Interviewer: The target is a chromo domain-containing protein from Glossina morsitans morsitans: MDNKGGDEKDNKKSMGFDRGLEPSKILGAADFSGELMFIIKWKGCDEVDLVPAKEANIKCPQLVIQFYEKRLICHAPDDDKNTDGNENSAN

The starting binder is a nanobody: QVQLQESGGGLVQAGGSLRLSCAASGTLDFIITMGWYRQAPGKERELVASIISFGNTEYADSVKGRFTISRDNAKNTVYLQMNSLKPEDTAVYYCAVLVVNKSNPYRRNKYWGQGTQVTVSS

Predicted complex (target, then binder):
């Protein structure tokens, strides 16, 4: 019987890159008071973690690049329109 | 403390549909994910579907195209629409919610529902 209704406290060895697992993909990003955090899924694990972007940029840069590429808005050139770019894309 | 109330399970014929719901209440600082796991007899609990705070979804390969997860943010309620059900979908389905402390996003708590039985007959 494995009924685990209840809290699961933080565990330094069981979170983020401290898990010792390879990241499989970045599911999203959150801004916590100016600190960008990625939600990362791990190979061989159903759990996700919040990981600072500063750490992810170093430890899994290709996943970070892929994450941004999928969300990049490439605005077509238009000399008589807004040239400041458009950062706010709908998902 | 977070309380999860699941509903919507039951017995259904193969090819049929069910909709599970899970309402979260209590101290809900910041919900990172809401999702559904399932556990069949003699098997380990596996992720079925999850939805993150930004609306992105993840599905197990075995349910892609048949199951849809959605969330009502105003009610902190997650739904799992299960279509084209197969006998292999028979399991206890558990709602799970991952919550982080807004002051320390490295500290997280995962809460589980008590589970709801889904039985798909041939």
């Amino acid at each position: 019987m494995d009924n685990k209704g209840g809290d699961e406290k933080d565990n330094k060895k069981s979170m983020g890159f401290d898990r010792g697992l390879e990241p499989s993909k970045i599911l999203g990003a959150a801004d916590f008071s100016g600190e960008l955090m990625f939600i990362i899924k791990w190979k061989g694990c159903d759990e996700v973690d919040l990981v600072p972007a500063k750490e992810a940029n170093i430890k899994c840069p290709q996943l970070v690049i892929q994450f941004y590429e999928k969300r990049l808005i490439c605005h077509a050139p238009d000399d008589d329109k807004n040239t400041d770019g458009n950062e706010n894309s709908a998902n | 403390q977070v309380q999860l109330q699941e509903s919507g399970g039951g017995l259904v014929q193969a090819g049929g549909s069910l909709r599970l719901s899970c309402a979260a209440s209590g101290t809900l600082d910041f919900i990172i994910t809401m999702g559904w796991y399932r556990q069949a007899p003699g098997k380990e609990r596996e992720l079925v579907a999850s939805i993150i705070s930004f609306g992105n979804t993840e599905y197990a390969d075995s349910v892609k195209g048949r199951f849809t997860i959605s969330r009502d943010n105003a009610k902190n309620t997650v739904y799992l629409q299960m279509n084209s059900l197969k006998p292999e979908d028979t399991a206890v389905y558990y709602c799970a919610v991952l919550v982080v402390n807004k002051s320390n996003p490295y500290r997280r708590n995962k809460y589980w529902g008590q589970g709801t039985q889904v039985t798909v007959s041939s």

What is the site like?

Designer: It centers on target strands bearing nonpolar residues such as L27, F32, M37, I39 and L50, with the acidic D46, E47 and D49 nearby. Numbering is sequential along each chain, with no antibody scheme. Every structure and outcome here is computed, and none is measured. The starting nanobody has no reliable placement on the target. Each variant is compared with the parent, the best design so far.

Interviewer: What does F54G/R107D do to the binder?

Designer: Predicted binding is unchanged. CDR2 loses an aromatic ring and CDR3 has a charge reversed, but the placement stays uncertain, leaving no contacts to interpret.

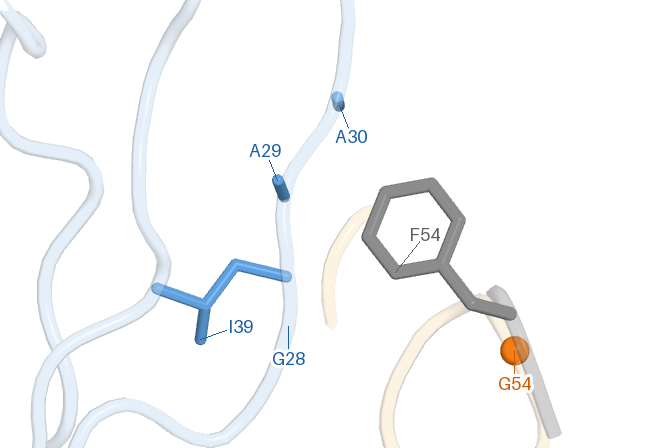
F54G near target G28, A29, A30 and I39, with the old side chain gray, the new one orange and target residues blue. Each close-up shows one of several predicted models, with close polar atoms joined by dashes; the text follows the consensus of the predictions, so the two can differ.

Interviewer: And L98R, in CDR3?

Designer: The predicted effect is neutral. Arginine, unlike leucine, can pair with acids, and it forms salt bridges with target D10 and E47. That brings no overall gain, so the parent stays.

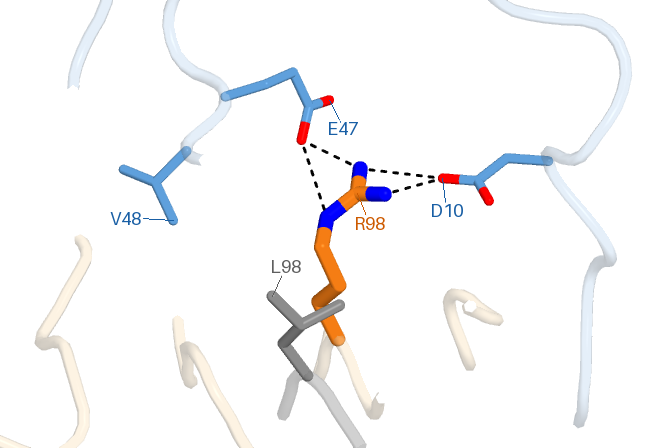
L98R near target D10, E47 and V48.

Interviewer: What about F54W/Y111R?

Designer: It is predicted to be harmless, though no help. A larger ring in CDR2 and an added positive charge in CDR3 leave the binding mode unresolved.

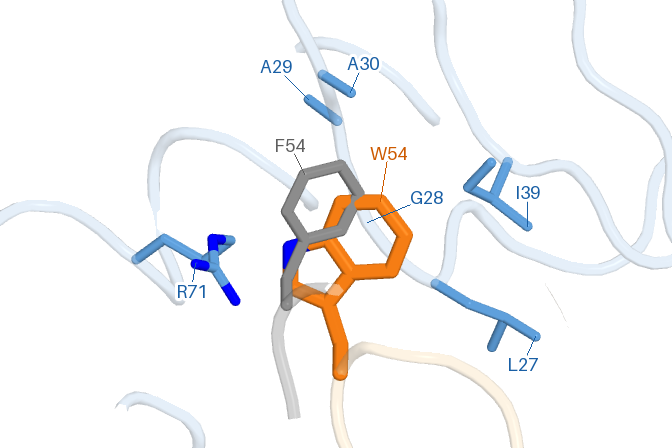
F54W near target L27, G28, A29, A30 and I39.

Interviewer: How does F30H/N109D compare?

Designer: It is a poorer predicted binder. CDR1 gets a more polar ring and CDR3 an acid. Neither design settles on the target, so contacts cannot explain the drop or assign it to either mutation.

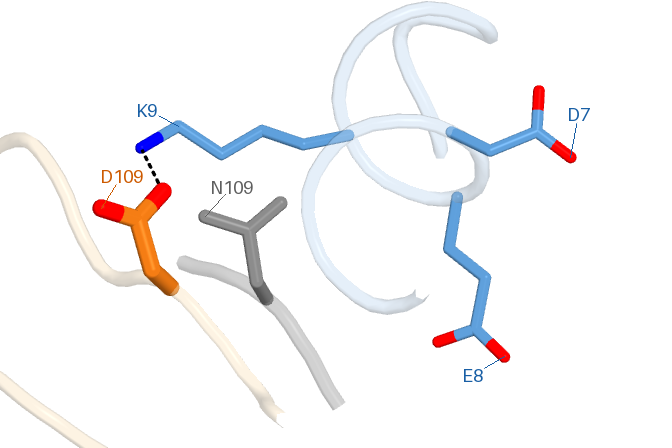
N109D near target D7, E8 and K9.

Interviewer: And F54H/R107D?

Designer: It ties with the parent by the score. Binder H54 rests against target A29 and hydrogen-bonds to its backbone, while binder D107 pairs with target K9. These plausible contacts do not add up to an advantage.

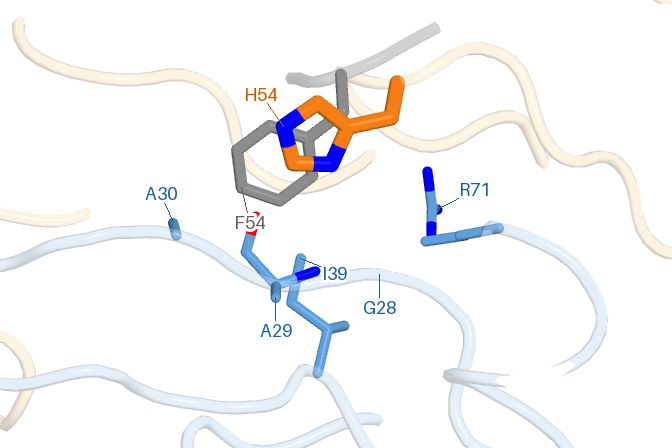
F54H near target G28, A29, A30 and I39.

Interviewer: What happens with N109E?

Designer: Predicted binding stays level, and the placement remains unclear. An acid is tolerated here, which hints that charge alone does not explain F30H/N109D.

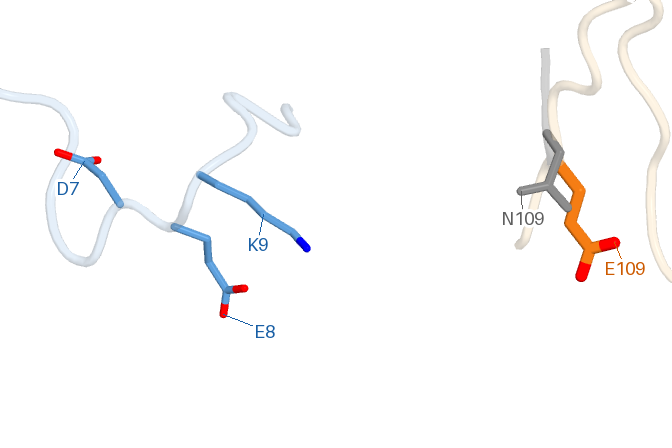
N109E near target D7, E8 and K9.

Interviewer: And N56Y/N109Y?

Designer: Predicted binding is improved, and this becomes the parent. The nanobody now takes a defined position, with its CDR2 Y56 against target L27 and its CDR3 Y109 just grazing target E8. A ring offers a leucine more nonpolar surface than asparagine does, so Y56 may matter more, but the mutations are not tested separately.

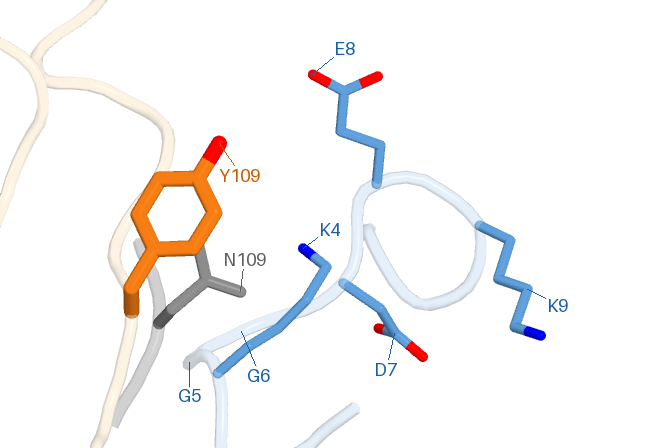
N109Y near target residues K4 to K9.

Interviewer: What does P105I do?

Designer: The predicted effect is negative. In the parent, this CDR3 proline nestles against target F32 and M37; with isoleucine, the placement becomes unreliable. Both are nonpolar, so proline's compact shape or its restraint on the loop is probably what counts.

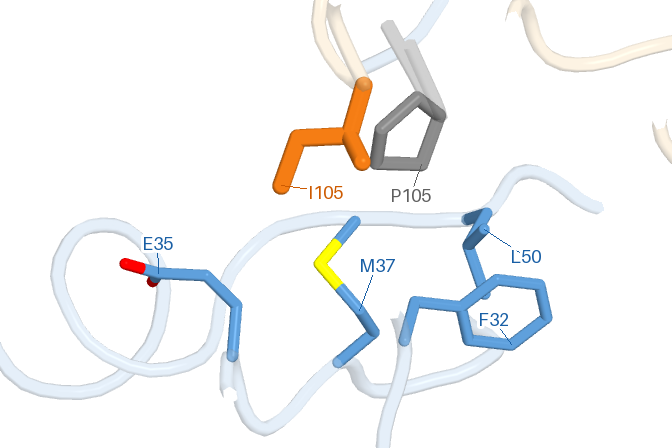
P105I near target F32, E35, M37 and L50.

Interviewer: How about R108H/Y111L?

Designer: It is inferior by the score. Binder R108 lies against target M15, forms salt bridges with E47 and D49, and hydrogen-bonds to the V48 backbone, though it sits near the target's positive R19. Binder Y111 only brushes target G5. The variant has no dependable placement. A shorter, mostly neutral histidine is unlikely to replace those salt bridges, but Y111L may also contribute.

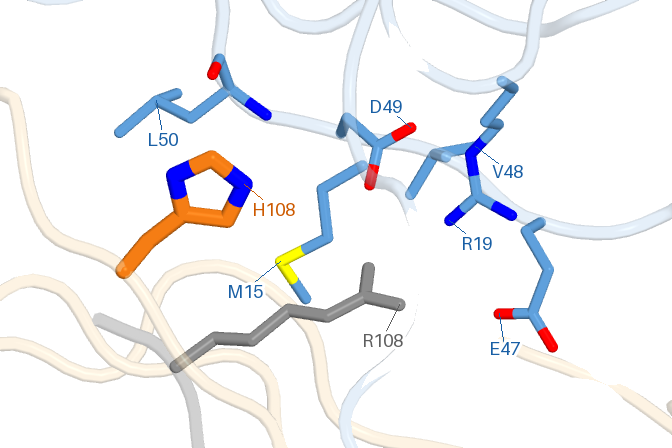
R108H near target M15, R19, E47, V48 and D49.

Interviewer: And Y111N by itself?

Designer: Predicted binding is reduced. Replacing the ring with a small amide unsettles the whole complex, which the tyrosine's faint contact with target G5 does not explain.

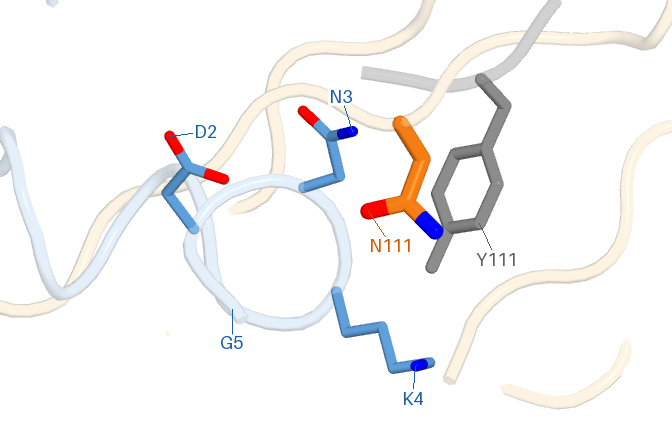
Y111N near target D2, N3, K4 and G5.

Interviewer: What about Y111H?

Designer: That is predicted to be harmful too, and the defined placement again disappears. Histidine's ring is no substitute. In this parent, tyrosine may support the shape of CDR3, but that is an inference.

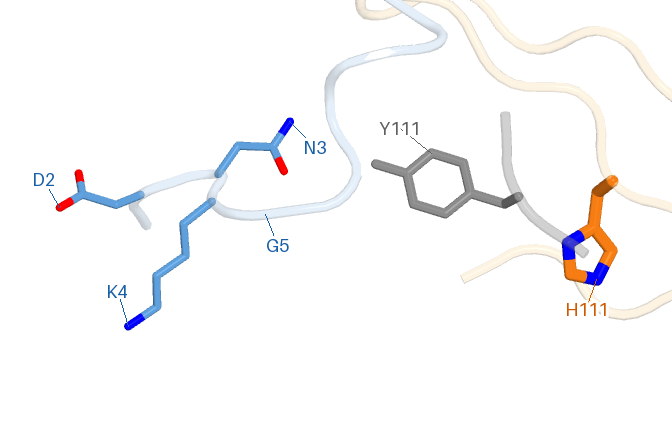
Y111H near target D2, N3, K4 and G5.

Interviewer: How does L98R/R108E fare?

Designer: It is a better predicted binder and becomes the parent. Binder L98 only skims target V48, whereas R98 takes over R108's salt bridges with target E47 and D49 and its hydrogen bond to the V48 backbone. Binder E108 retains just the contact with target M15. The nanobody's framework Y37 gains a hydrogen bond to target E47, while its Y106 loses touch with target M37.

The acidic patch may be better served from position 98, with no positive charge at 108 competing. L98R alone is neutral in the starting design, so the benefit seems to depend on its partner mutation or the newer parent.

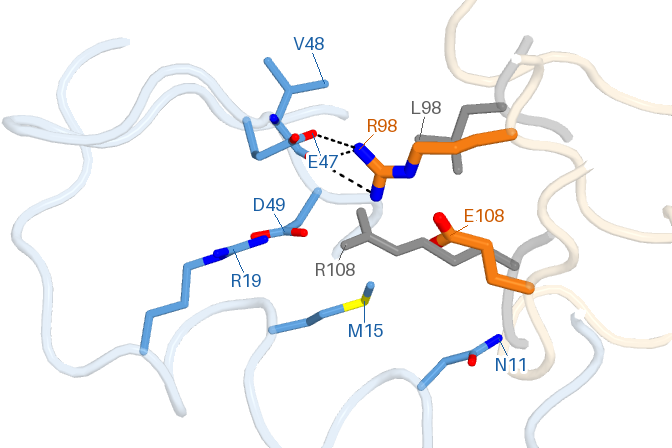
L98R/R108E near target M15, R19, E47, V48 and D49.

Interviewer: And S53A, in CDR2?

Designer: The predicted effect is positive, so it is carried forward. Serine makes only glancing contact with target I39, while alanine sits snugly against it, and binder I52 gains contact with target V48. Removing a hydroxyl beside a nonpolar side chain probably lets the loop seat more closely.

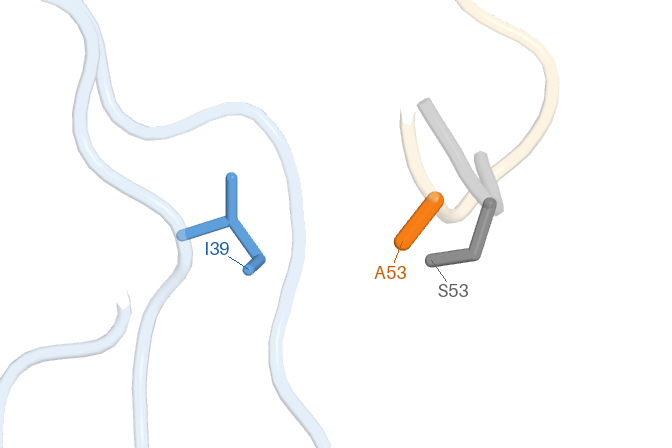
S53A near target I39.

Interviewer: What does F54N do?

Designer: Predicted binding is reduced. The phenylalanine covers target G28, A29 and I39; asparagine instead hydrogen-bonds to the backbone of target L27. The nanobody shifts, its F30 reaching target I39 and its I52 leaving target V48. The hydrogen bond apparently cannot repay the lost nonpolar cover. Earlier neutral variants at 54 come from a parent with no settled interface to lose.

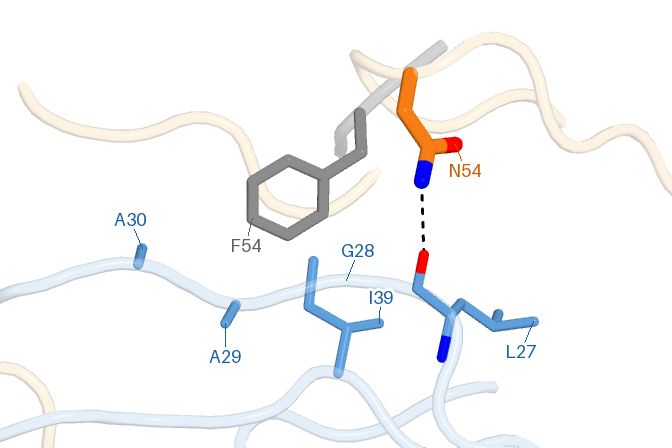
F54N near target L27, G28, A29 and I39.

Interviewer: And Y56V/Y106D?

Designer: It is a much poorer predicted binder. Binder V56 still meets target L27. Binder Y106, however, lies against target E35 and P52 and hydrogen-bonds to E35, while D106 holds no lasting contact. As the nanobody moves, its E58 loses a salt bridge with target K41, and new contacts from its F54 to target A30 and its K110 to target E47 do not compensate. A short acid replacing a ring beside a glutamate is the likelier cause, though Y56V is not cleared.

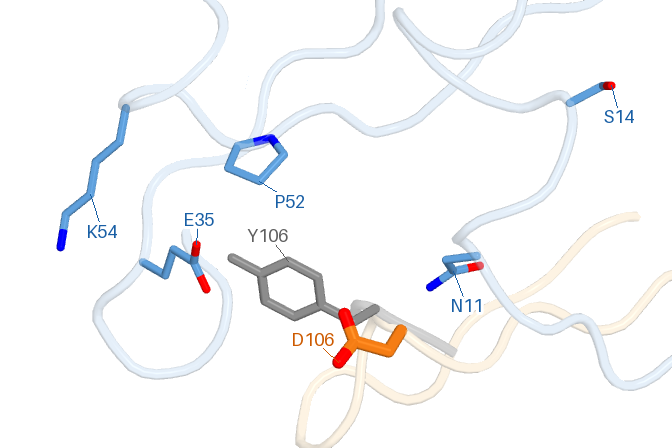
Y106D near target E35, P52 and K54.

Interviewer: What about F54G/E108R?

Designer: The predicted effect is strongly negative. Glycine gives up the ring's contacts with target G28, A29 and I39. Binder E108 has no persistent partner in this parent, while R108 meets target M15 and pairs with D10 and D49, but sits near the like-charged R19.

The nanobody shifts. Its I32 gains target I39 and its R98 gains target D10, but its Y37 and Y106 lose their hydrogen bonds to target E47 and E35, and its L47 leaves target D46. The missing ring and arginines competing for the same acids could both contribute.

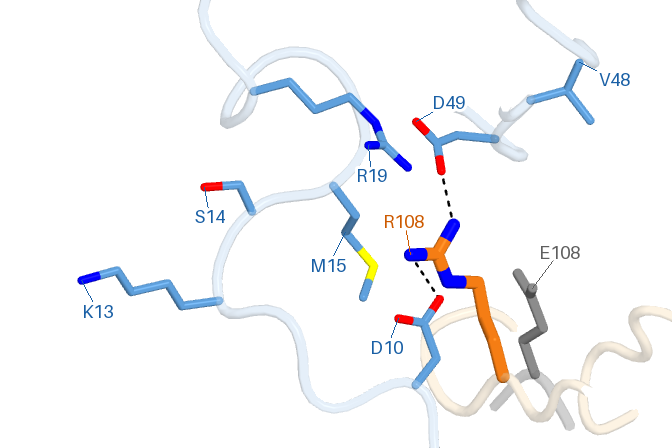
E108R near target D10, M15, R19 and D49.

Interviewer: Which design comes out best overall?

Designer: The one carrying S53A/N56Y/L98R/R108E/N109Y: QVQLQESGGGLVQAGGSLRLSCAASGTLDFIITMGWYRQAPGKERELVASIIAFGYTEYADSVKGRFTISRDNAKNTVYLQMNSLKPEDTAVYYCAVRVVNKSNPYREYKYWGQGTQVTVSS

It is a far better predicted binder than the start, although its modelled interface is only moderately certain.

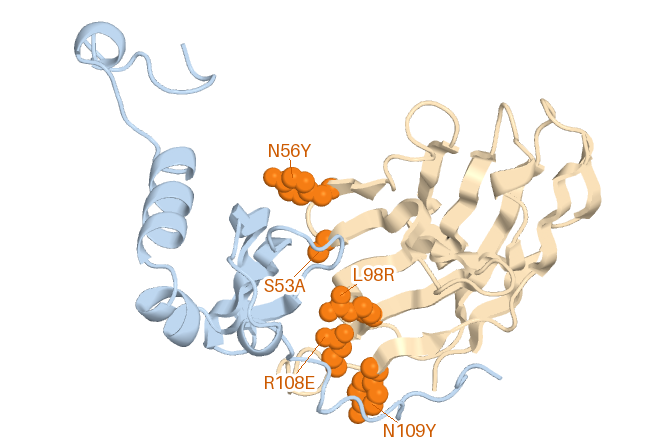
The whole final complex, with the target pale blue, the binder pale orange and side chains that differ from the start as orange spheres.

Interviewer: What does this target want from a binder?

Designer: The predictions favor nonpolar cover over its strands. In the binder's CDR2, that means a small A53 against target I39, an aromatic F54 over target G28, A29 and I39, and Y56 against target L27. In CDR3, they favor P105 against target F32 and M37, and Y106 along target E35 and P52. Binder F30, I32, I52 and V100 extend that cover, though their individual roles are not isolated.

For the target's E47 and D49, they favor an arginine at binder position 98, paired with glutamate at 108. Binder Y37 adds a hydrogen bond to target E47, and binder E58 a salt bridge with target K41.

Once the interface is established, the predictions argue against a small polar residue at 54, isoleucine at 105, and replacing Y111, despite its minimal contact. Glycine at 54, valine at 56, an acid at 106 and a restored arginine at 108 are suspect on evidence from paired mutations. New salt bridges or hydrogen bonds do not by themselves improve predicted binding, especially when nonpolar contact is given up in exchange.